# Mutating an antibody against a Bacteroidales phosphopantetheine attachment site

The target, a phosphopantetheine attachment site from Bacteroidales, possibly one domain of a larger protein: MEELKKKLEDILDVETVNDEDVLEEFDYWDSLAILSIISMASESYKKTFKAADIRECKTIGDLCKLILN

The starting antibody Fv: VH: EVQLVESGGGLVQPGGSLRLSCAASGFTSKFNATHWVRQAPGKGLEWVAVIYSRFGKIAYADSVKGRFTISADTSKNTAYLQMNSLRAEDTAVYYCARPKSYGSYRLAYWGQGTLVTVSS VL: DIQMTQSPSSLSASVGDRVTITCRASQDIKRRLAWYQQKPGKAPKLLIYSASSLQSGVPSRFSGSGSGTDFTLTISSLQPEDFATYYCQQNDPYSLTFGQGTKVEIK

Folding the sequences together gives this model.
């Protein structure tokens, strides 16, 4: 969980993320962020996602649950 | 340890071509973006291009569109900048730079630069 | 393209001075701004990202502020190693733009 949040902080270019944070409210929430999350999930967590899977998440907490199972 | 090393700079005539390389080592991810940033003698920094090698996503500054091509070989962890139709204005030190992680736009890692001189 | 205008182009200061450098974007860039330090003959070094976040290993005398179009880099007490050129940079996903730079010199 903590390691995943650090990777998301780097992708979204912020100091910290909290479970309740709304993804679409981040300044850098865009198609490149989504592609970066897909790539990170594949490389670091061996999970394969489509862009639609990531777009269905609303919060950091939702995204973390999806990636970690 | 993280390291970026540029190579391929040199002297070339106007209208000529040159290929720069950026060899990366020590990164935990092979999918980081690679940027090229240049600096003409006595001048400021100018962003040139980016490649996100996993997806082949590429962008160029207007000043080099149509003349420069960025590419990558992920098996060698190396990015390239093919520079064609070179002009005197392209004379600069060329840096490659990478963010720390995926998708980040902050350029935390830089090479030492390679000099390209375009002159008759 | 988003133009970034830095002010001043150069300044002279003494060790211990408070130094302020400003950067103005030609349009609203939210907090999508970074600051870099460059010493002669060296590659740039990242200081500040996302307008106000301090990069790891950067001394706390450096701080950044602003959002939208107007941004400031502050050095609270200038040290001998801080004499350098400073650049702001906006980052749009497919276009990055640097300011023209601010040279900080010893008085």
């Amino acid at each position: 969980m903590e390691e995943l949040k650090k990777k998301l902080e780097d992708i979204l270019d912020v100091e910290t993320v909290n479970d309740e944070d709304v993804l679409e409210e981040f300044d850098y929430w865009d198609s490149l962020a989504i592609l970066s999350i897909i790539s990170m999930a594949s490389e670091s967590y061996k999970k394969t996602f489509k862009a639609a899977d990531i777009r269905e998440c609303k919060t950091i907490g939702d995204l973390c649950k999806l990636i970690l199972n | 340890e993280v390291q970026l090393v540029e190579s391929g700079g040199g002297l070339v005539q106007p209208g000529g071509s040159l290929r720069l390389s950026c060899a990366a080592s020590g990164f935990t991810s092979k999918f980081n973006a690679t940027h090229w940033v240049r600096q003409a003698p006595g001048k400021g920094l100018e962003w040139v291009a980016v490649i996100y090698s996993r997806f082949g996503k590429i962008a160029y500054a207007d000043s080099v569109k149509g003349r420069f091509t960025i590419s990558a070989d992920t098996s060698k962890n190396t990015a390239y900048l093919q520079m064609n139709s070179l002009r005197a204005e392209d004379t600069a030190v060329y840096y490659c730079a990478r963010p720390k992680s995926y998708g980040s736009y902050r350029l935390a890692y830089w090479g030492q630069g390679t000099l390209v001189t375009v002159s008759s | 393209d988003i133009q970034m205008t830095q002010s001043p182009s150069s300044l002279s200061a003494s060790v211990g001075d408070r130094v302020t450098i400003t950067c103005r974007a030609s349009q609203d860039i939210k907090r999508r701004l970074a600051w870099y330090q460059q010493k002669p003959g060296k590659a740039p070094k990242l200081l500040i990202y996302s307008a106000s976040s301090l990069q790891s290993g950067v001394p706390s005398r450096f701080s950044g502020s602003g959002s939208g179009t107007d941004f400031t880099l502050t050095i609270s007490s200038l040290q001998p190693e801080d004499f350098a050129t400073y650049y702001c940079q906006q980052n749009d996903p497919y276009s990055l733009t640097f300011g023209q730079g601010t040279k900080v010199e010893i008085k």

The site combines an acidic stretch of the target (Asp10, Asp13, Glu15, Asp27, Asp30), the aromatic Tyr28, and a helix running from Leu32 to Glu43. Antibody residues are labelled heavy or light and numbered sequentially along each chain. All structures and binding outcomes here come from computation, not experiment. Each mutant is compared with the parent sequence, the best design up to that point.

## The heavy loops and the target helix

The first mutant, heavy Tyr102His with heavy Tyr105His, scores level with the parent sequence, which stays. Heavy His102 gives up tyrosine's hydrogen bond to target Glu43 for one to the Ser36 backbone. Heavy His105 keeps target Tyr28 but trades Leu32 and Asp30 for a backbone hydrogen bond with Asp13. The exchanges may roughly cancel.

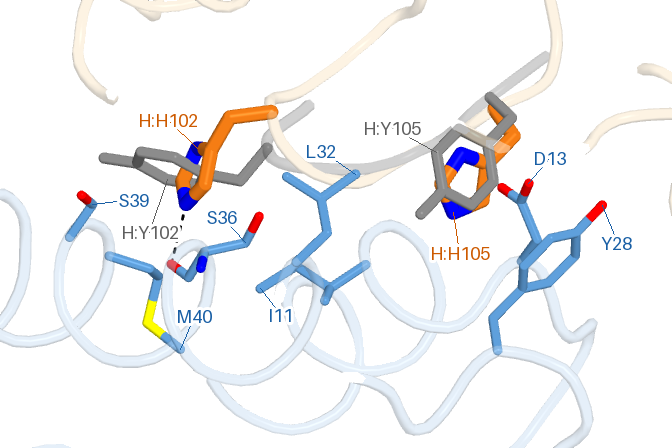
Heavy Tyr102His and Tyr105His near target Tyr28, Ser36 and Met40, with old side chains gray, new ones orange and target residues blue. Throughout, dashed lines are the polar contacts of just the one model drawn; the discussion ignores those that don't recur across predictions.

With heavy Phe55Leu and light Pro93Leu, predicted affinity increases. Heavy Leu55 still rests against target Leu35, though no longer Ser39. Light Leu93 only grazes the target, but neighbouring light Tyr94 now meets target Leu32. Removing proline may let CDR-L3 settle against this hydrophobic patch, although either mutation could be responsible. Both enter the parent sequence.

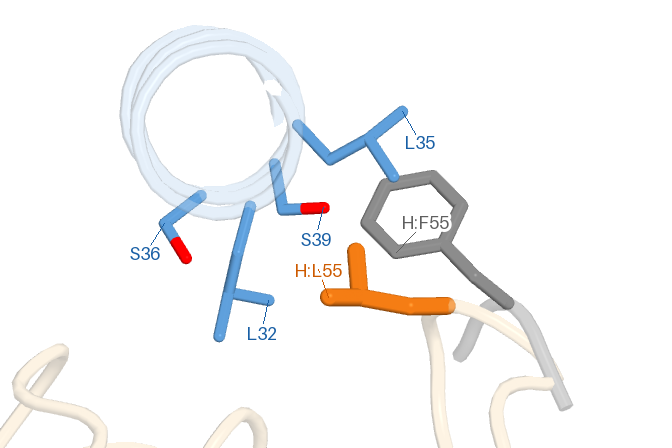
Heavy Phe55Leu beside target Leu32, Leu35, Ser36 and Ser39.

## CDR-H2 and the light-chain edge

Combining heavy Tyr52Leu with light Ser53Glu gives a far poorer predicted binder. No reliable pose emerges, so explanations rest on the parent sequence. There, heavy Tyr52 lies against target Leu32 and light Ser53 hydrogen-bonds to target Glu15, which a new glutamate could repel.

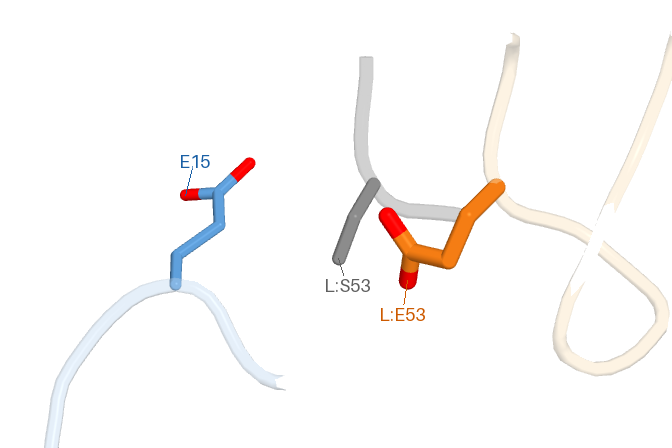
Light Ser53Glu beside target Glu15.

The light-chain mutant Lys30Glu, Arg31Gly, Ser50Asn and Ser53Ile scores far below the parent sequence. Its placement is uncertain. It removes positive charge near target Asp27 and replaces the serines that hydrogen-bond to target Asp13 and Glu15, plausibly spoiling the match to this acidic edge.

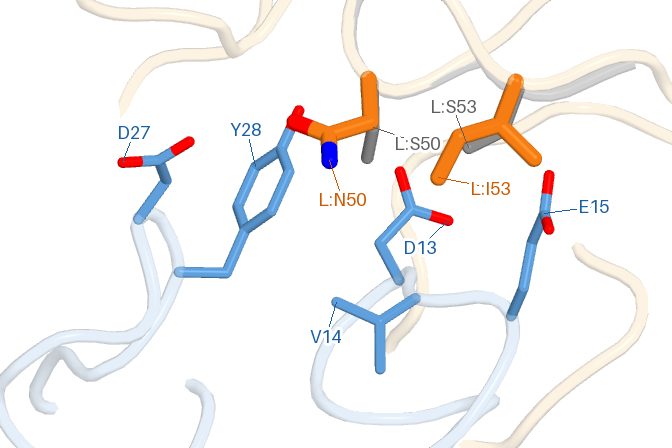
Light Ser50Asn and Ser53Ile, overlaid on the earlier design's pose, near target Asp13 and Glu15.

Heavy Tyr52Phe, Lys57Val and Tyr105Val, together with light Ser50Val, come out far behind in the prediction. Again the model finds no convincing arrangement. Valine cannot reproduce light Ser50's side-chain hydrogen bond to target Asp13, and offers less surface than heavy Tyr105 to target Tyr28 and Leu32. Either loss might contribute.

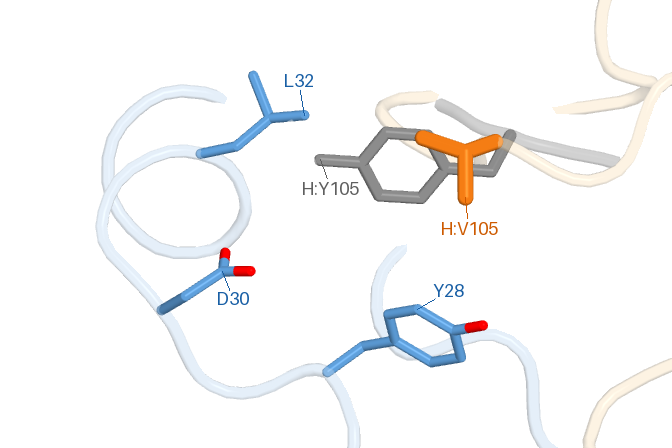
Heavy Tyr105Val near target Tyr28, Asp30 and Leu32.

## Around target Tyr28 and Leu32

Heavy Tyr105Arg plus light Asn91Lys makes a better predicted binder. Heavy Arg105 preserves the packing against target Tyr28 and Leu32, reaches Asp13, hydrogen-bonds to the Tyr28 backbone and forms a salt bridge with Asp30. Light Lys91 loses asparagine's hydrogen bond to target Tyr28, while light Arg32 gains one to the target Asp27 backbone. Arginine's long stem and charged tip seem suited to this mixed surface, though its effect is not isolated. Both mutations are carried forward.

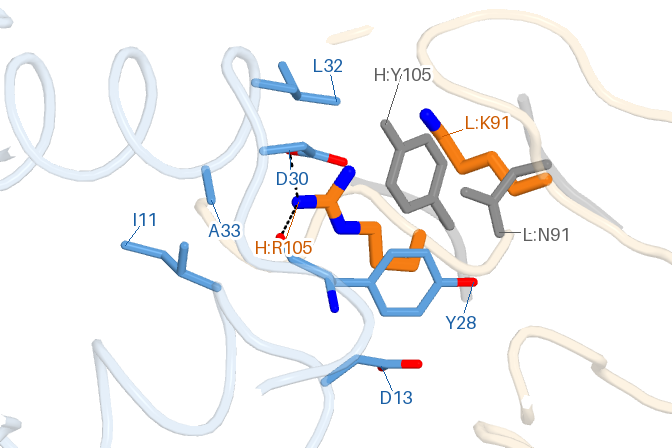
Heavy Tyr105Arg and light Asn91Lys near target Asp13, Tyr28, Asp30 and Leu32.

Predicted affinity decreases with heavy Leu55Phe and light Arg32Gln. The restored phenylalanine touches target Leu32 as well as Leu35, and the glutamine keeps arginine's contacts with target Asp27 and Tyr28. The contacts therefore do not explain the drop; losing positive charge near an acidic loop is one possibility.

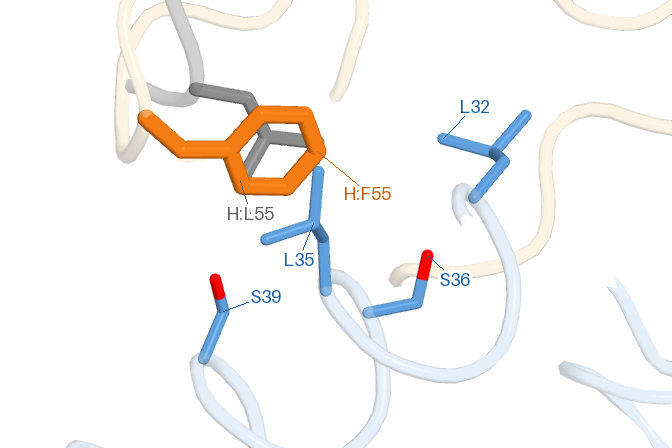
Heavy Leu55Phe beside target Leu32 and Leu35.

The mutant carrying heavy Ser29Thr, Lys100Pro and Tyr102Thr with light Ser50Lys falls far behind in the prediction. Heavy positions 29 and 102 lose their hydrogen bonds to target Glu43, heavy Pro100 leaves target Asp10, and light Lys50 lacks serine's bonds to target Asp13. Heavy Arg106 also loses its salt bridge to target Asp10, suggesting a broadly loosened interface.

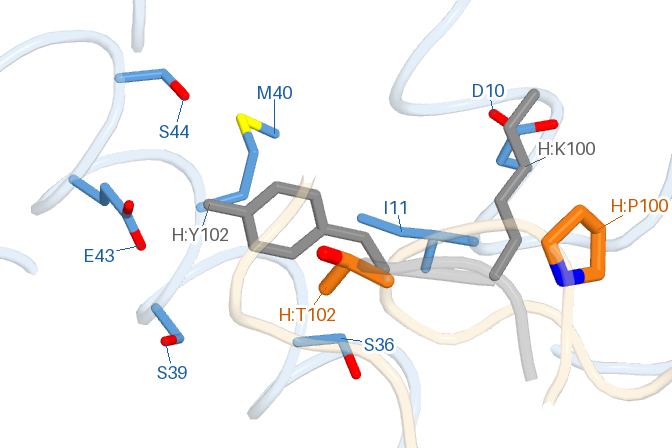
Heavy Tyr102Thr and Lys100Pro near target Asp10, Ile11, Met40 and Glu43.

Heavy Arg105Phe with light Lys91Gly scores far below the parent sequence. No dependable pose is available to inspect. Phenylalanine could cover hydrophobic surface, but cannot supply arginine's salt bridge to target Asp30 or its side-chain hydrogen bonding. Glycine removes another positive charge and may loosen CDR-L3.

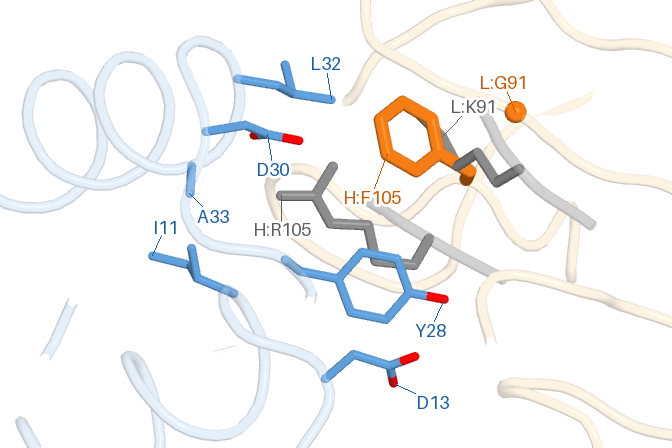
Heavy Arg105Phe and light Lys91Gly near target Tyr28, Asp30 and Leu32.

## CDR-H3 and the surroundings of target Asp13

Heavy Ser29Asp, Lys57Ile, Tyr102Phe and Ser104Asn together come out ahead in the prediction. Where serine only brushed target Asp10, heavy Asn104 hydrogen-bonds to its backbone and to Asp13. Heavy Phe102 shifts onto target Ser36 and Ser39, while heavy Asp29 and Ile57 make little or no contact. Earlier hydrogen bonds to target Glu43 disappear, but heavy Arg54 gains one to target Ser39 and light Arg31 forms a salt bridge with target Asp27. The gains apparently outweigh the losses, and all four mutations join the parent sequence.

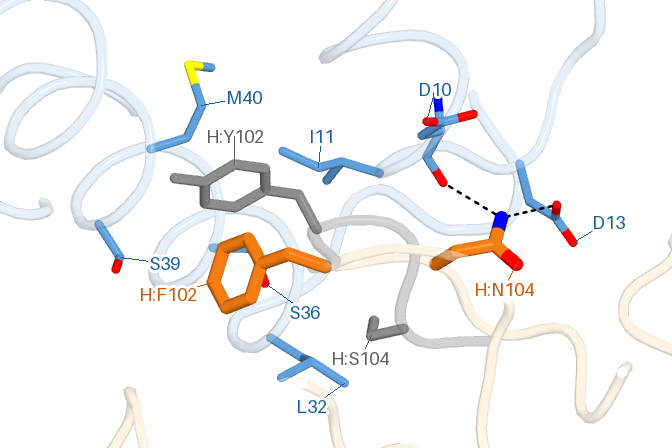
Heavy Tyr102Phe and Ser104Asn near target Asp10, Asp13, Ser36 and Ser39.

Pairing heavy Tyr52Phe with light Tyr49Thr decreases predicted affinity sharply. Heavy Phe52 still meets target Leu32, and light Thr49 replaces ring packing against target Asp13 with a hydrogen bond. Elsewhere, heavy Arg54 and Ser101 lose their hydrogen bonds to target Ser39 and Asp10. The tyrosines may help position the surrounding loops.

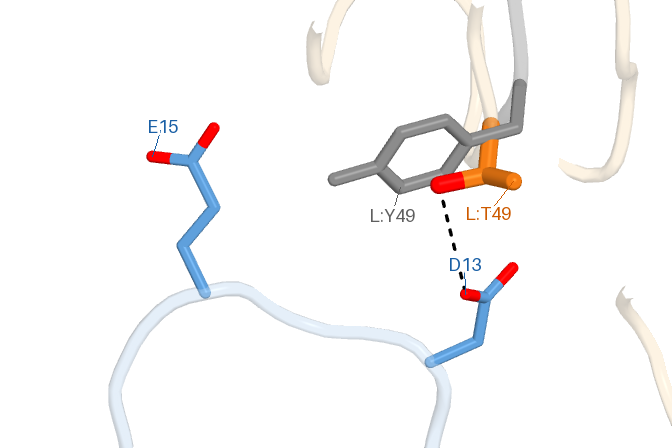
Light Tyr49Thr near target Asp13 and Glu15.

A much poorer predicted binder results from heavy Gly103Arg and light Leu93Pro. Unlike the glycine, which hardly reached the target, heavy Arg103 packs against target Asp10 and Ile11 and forms a salt bridge with Glu43. Light Pro93 keeps leucine's contacts. However, heavy Phe102 and Arg54 lose packing and a hydrogen bond, respectively, on the target helix, so the bulky arginine may displace its neighbours.

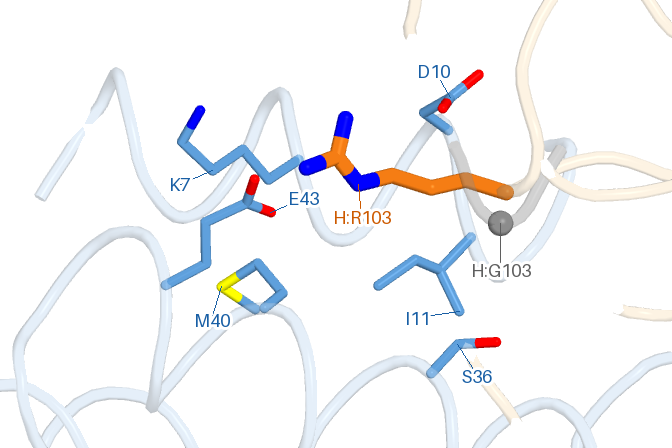
Heavy Gly103Arg near target Asp10, Ile11 and Glu43.

Heavy Gly103Asp with light Ser50Lys scores well below the parent sequence, a large drop. Heavy Asp103 brings negative charge close to target Asp13, and heavy Asn104 loses its bond to the target Asp10 backbone. Light Lys50 keeps serine's bond to the target Asp13 backbone but not to its side chain. Repulsion and poorer fit may both matter.

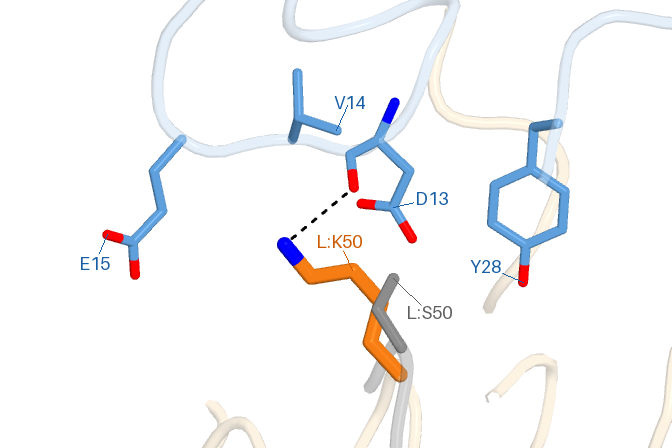
Light Ser50Lys near target Asp13, Val14 and Glu15.

With heavy Arg106Lys and light Tyr94Phe, predicted affinity decreases steeply. Heavy Lys106 fails to maintain arginine's salt bridge to target Asp13, while light Phe94 lies against target Leu32 as tyrosine did. The missing bridge is a plausible cause, but the lost hydroxyl is not ruled out.

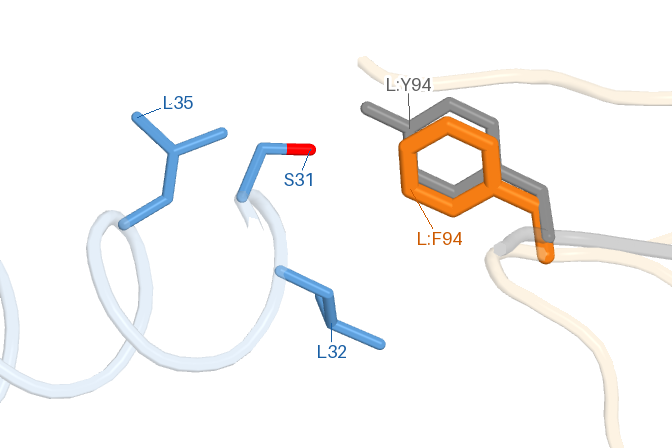
Light Tyr94Phe near target Ser31, Leu32 and Leu35.

Heavy Ser101Arg, Phe102Tyr, Gly103Ala and Arg106Lys leave predicted affinity about unchanged, so the parent sequence stays. Heavy Arg101 hydrogen-bonds to target Ser44 instead of Asp10, heavy Tyr102 regains target Glu43, and heavy Ala103 packs against target Asp10. These contacts may offset heavy Asn104's lost hydrogen bonds. Here heavy Lys106 does form the salt bridge to target Asp13, suggesting that lysine can serve in a suitable loop.

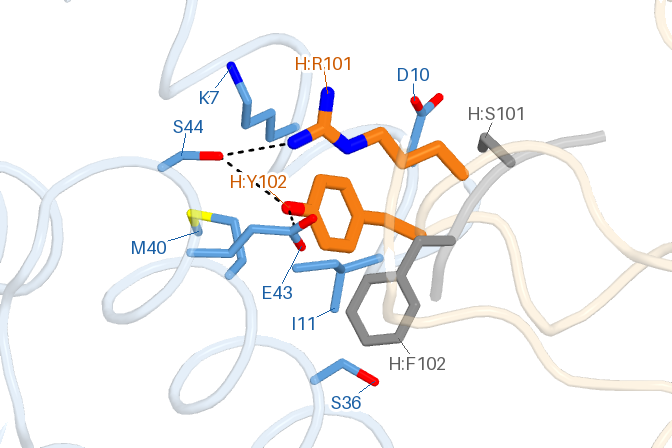
Heavy Phe102Tyr and Ser101Arg near target Asp10, Met40, Glu43 and Ser44.

## The whole interface

The best design carries heavy Ser29Asp, Phe55Leu, Lys57Ile, Tyr102Phe, Ser104Asn and Tyr105Arg, with light Asn91Lys and Pro93Leu. It is a far better predicted binder than the starting antibody, and its interface is modelled with confidence.

Its sequence: VH: EVQLVESGGGLVQPGGSLRLSCAASGFTDKFNATHWVRQAPGKGLEWVAVIYSRLGIIAYADSVKGRFTISADTSKNTAYLQMNSLRAEDTAVYYCARPKSFGNRRLAYWGQGTLVTVSS VL: DIQMTQSPSSLSASVGDRVTITCRASQDIKRRLAWYQQKPGKAPKLLIYSASSLQSGVPSRFSGSGSGTDFTLTISSLQPEDFATYYCQQKDLYSLTFGQGTKVEIK

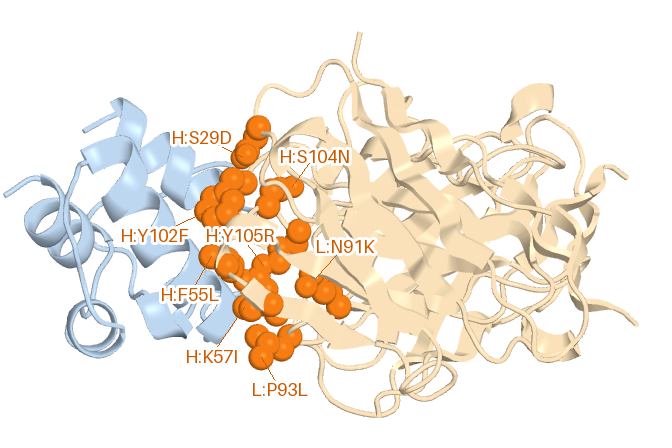
The final complex, with the target pale blue, the antibody pale orange and side chains that differ from the start as orange spheres.

Because mutations came in groups, preferences at single positions remain inferences. The predictions favor positive charges placed to reach the target's acids: heavy Arg105 at Asp30, heavy Arg106 at Asp13, heavy Arg54 at Glu43, and light Lys30, Arg31 and Arg32 around Asp27. Small polar side chains complete the network, with heavy Ser101 and Asn104 at target Asp10 and light Ser50 at target Asp13, where light Tyr49 also packs.

Target Leu32 and Leu35 call for hydrophobic cover, supplied by heavy Tyr52 and Leu55 and light Leu93 and Tyr94. Along the same helix, the predictions favor an aromatic ring at heavy 102, with a small neighbour at 103.

They argue against acidic residues facing the target's acidic stretch, bulk at heavy 103, and replacing heavy Tyr52 or light Ser50, which always accompanied large predicted losses. Even a new salt bridge may not help if neighbouring contacts are lost with it.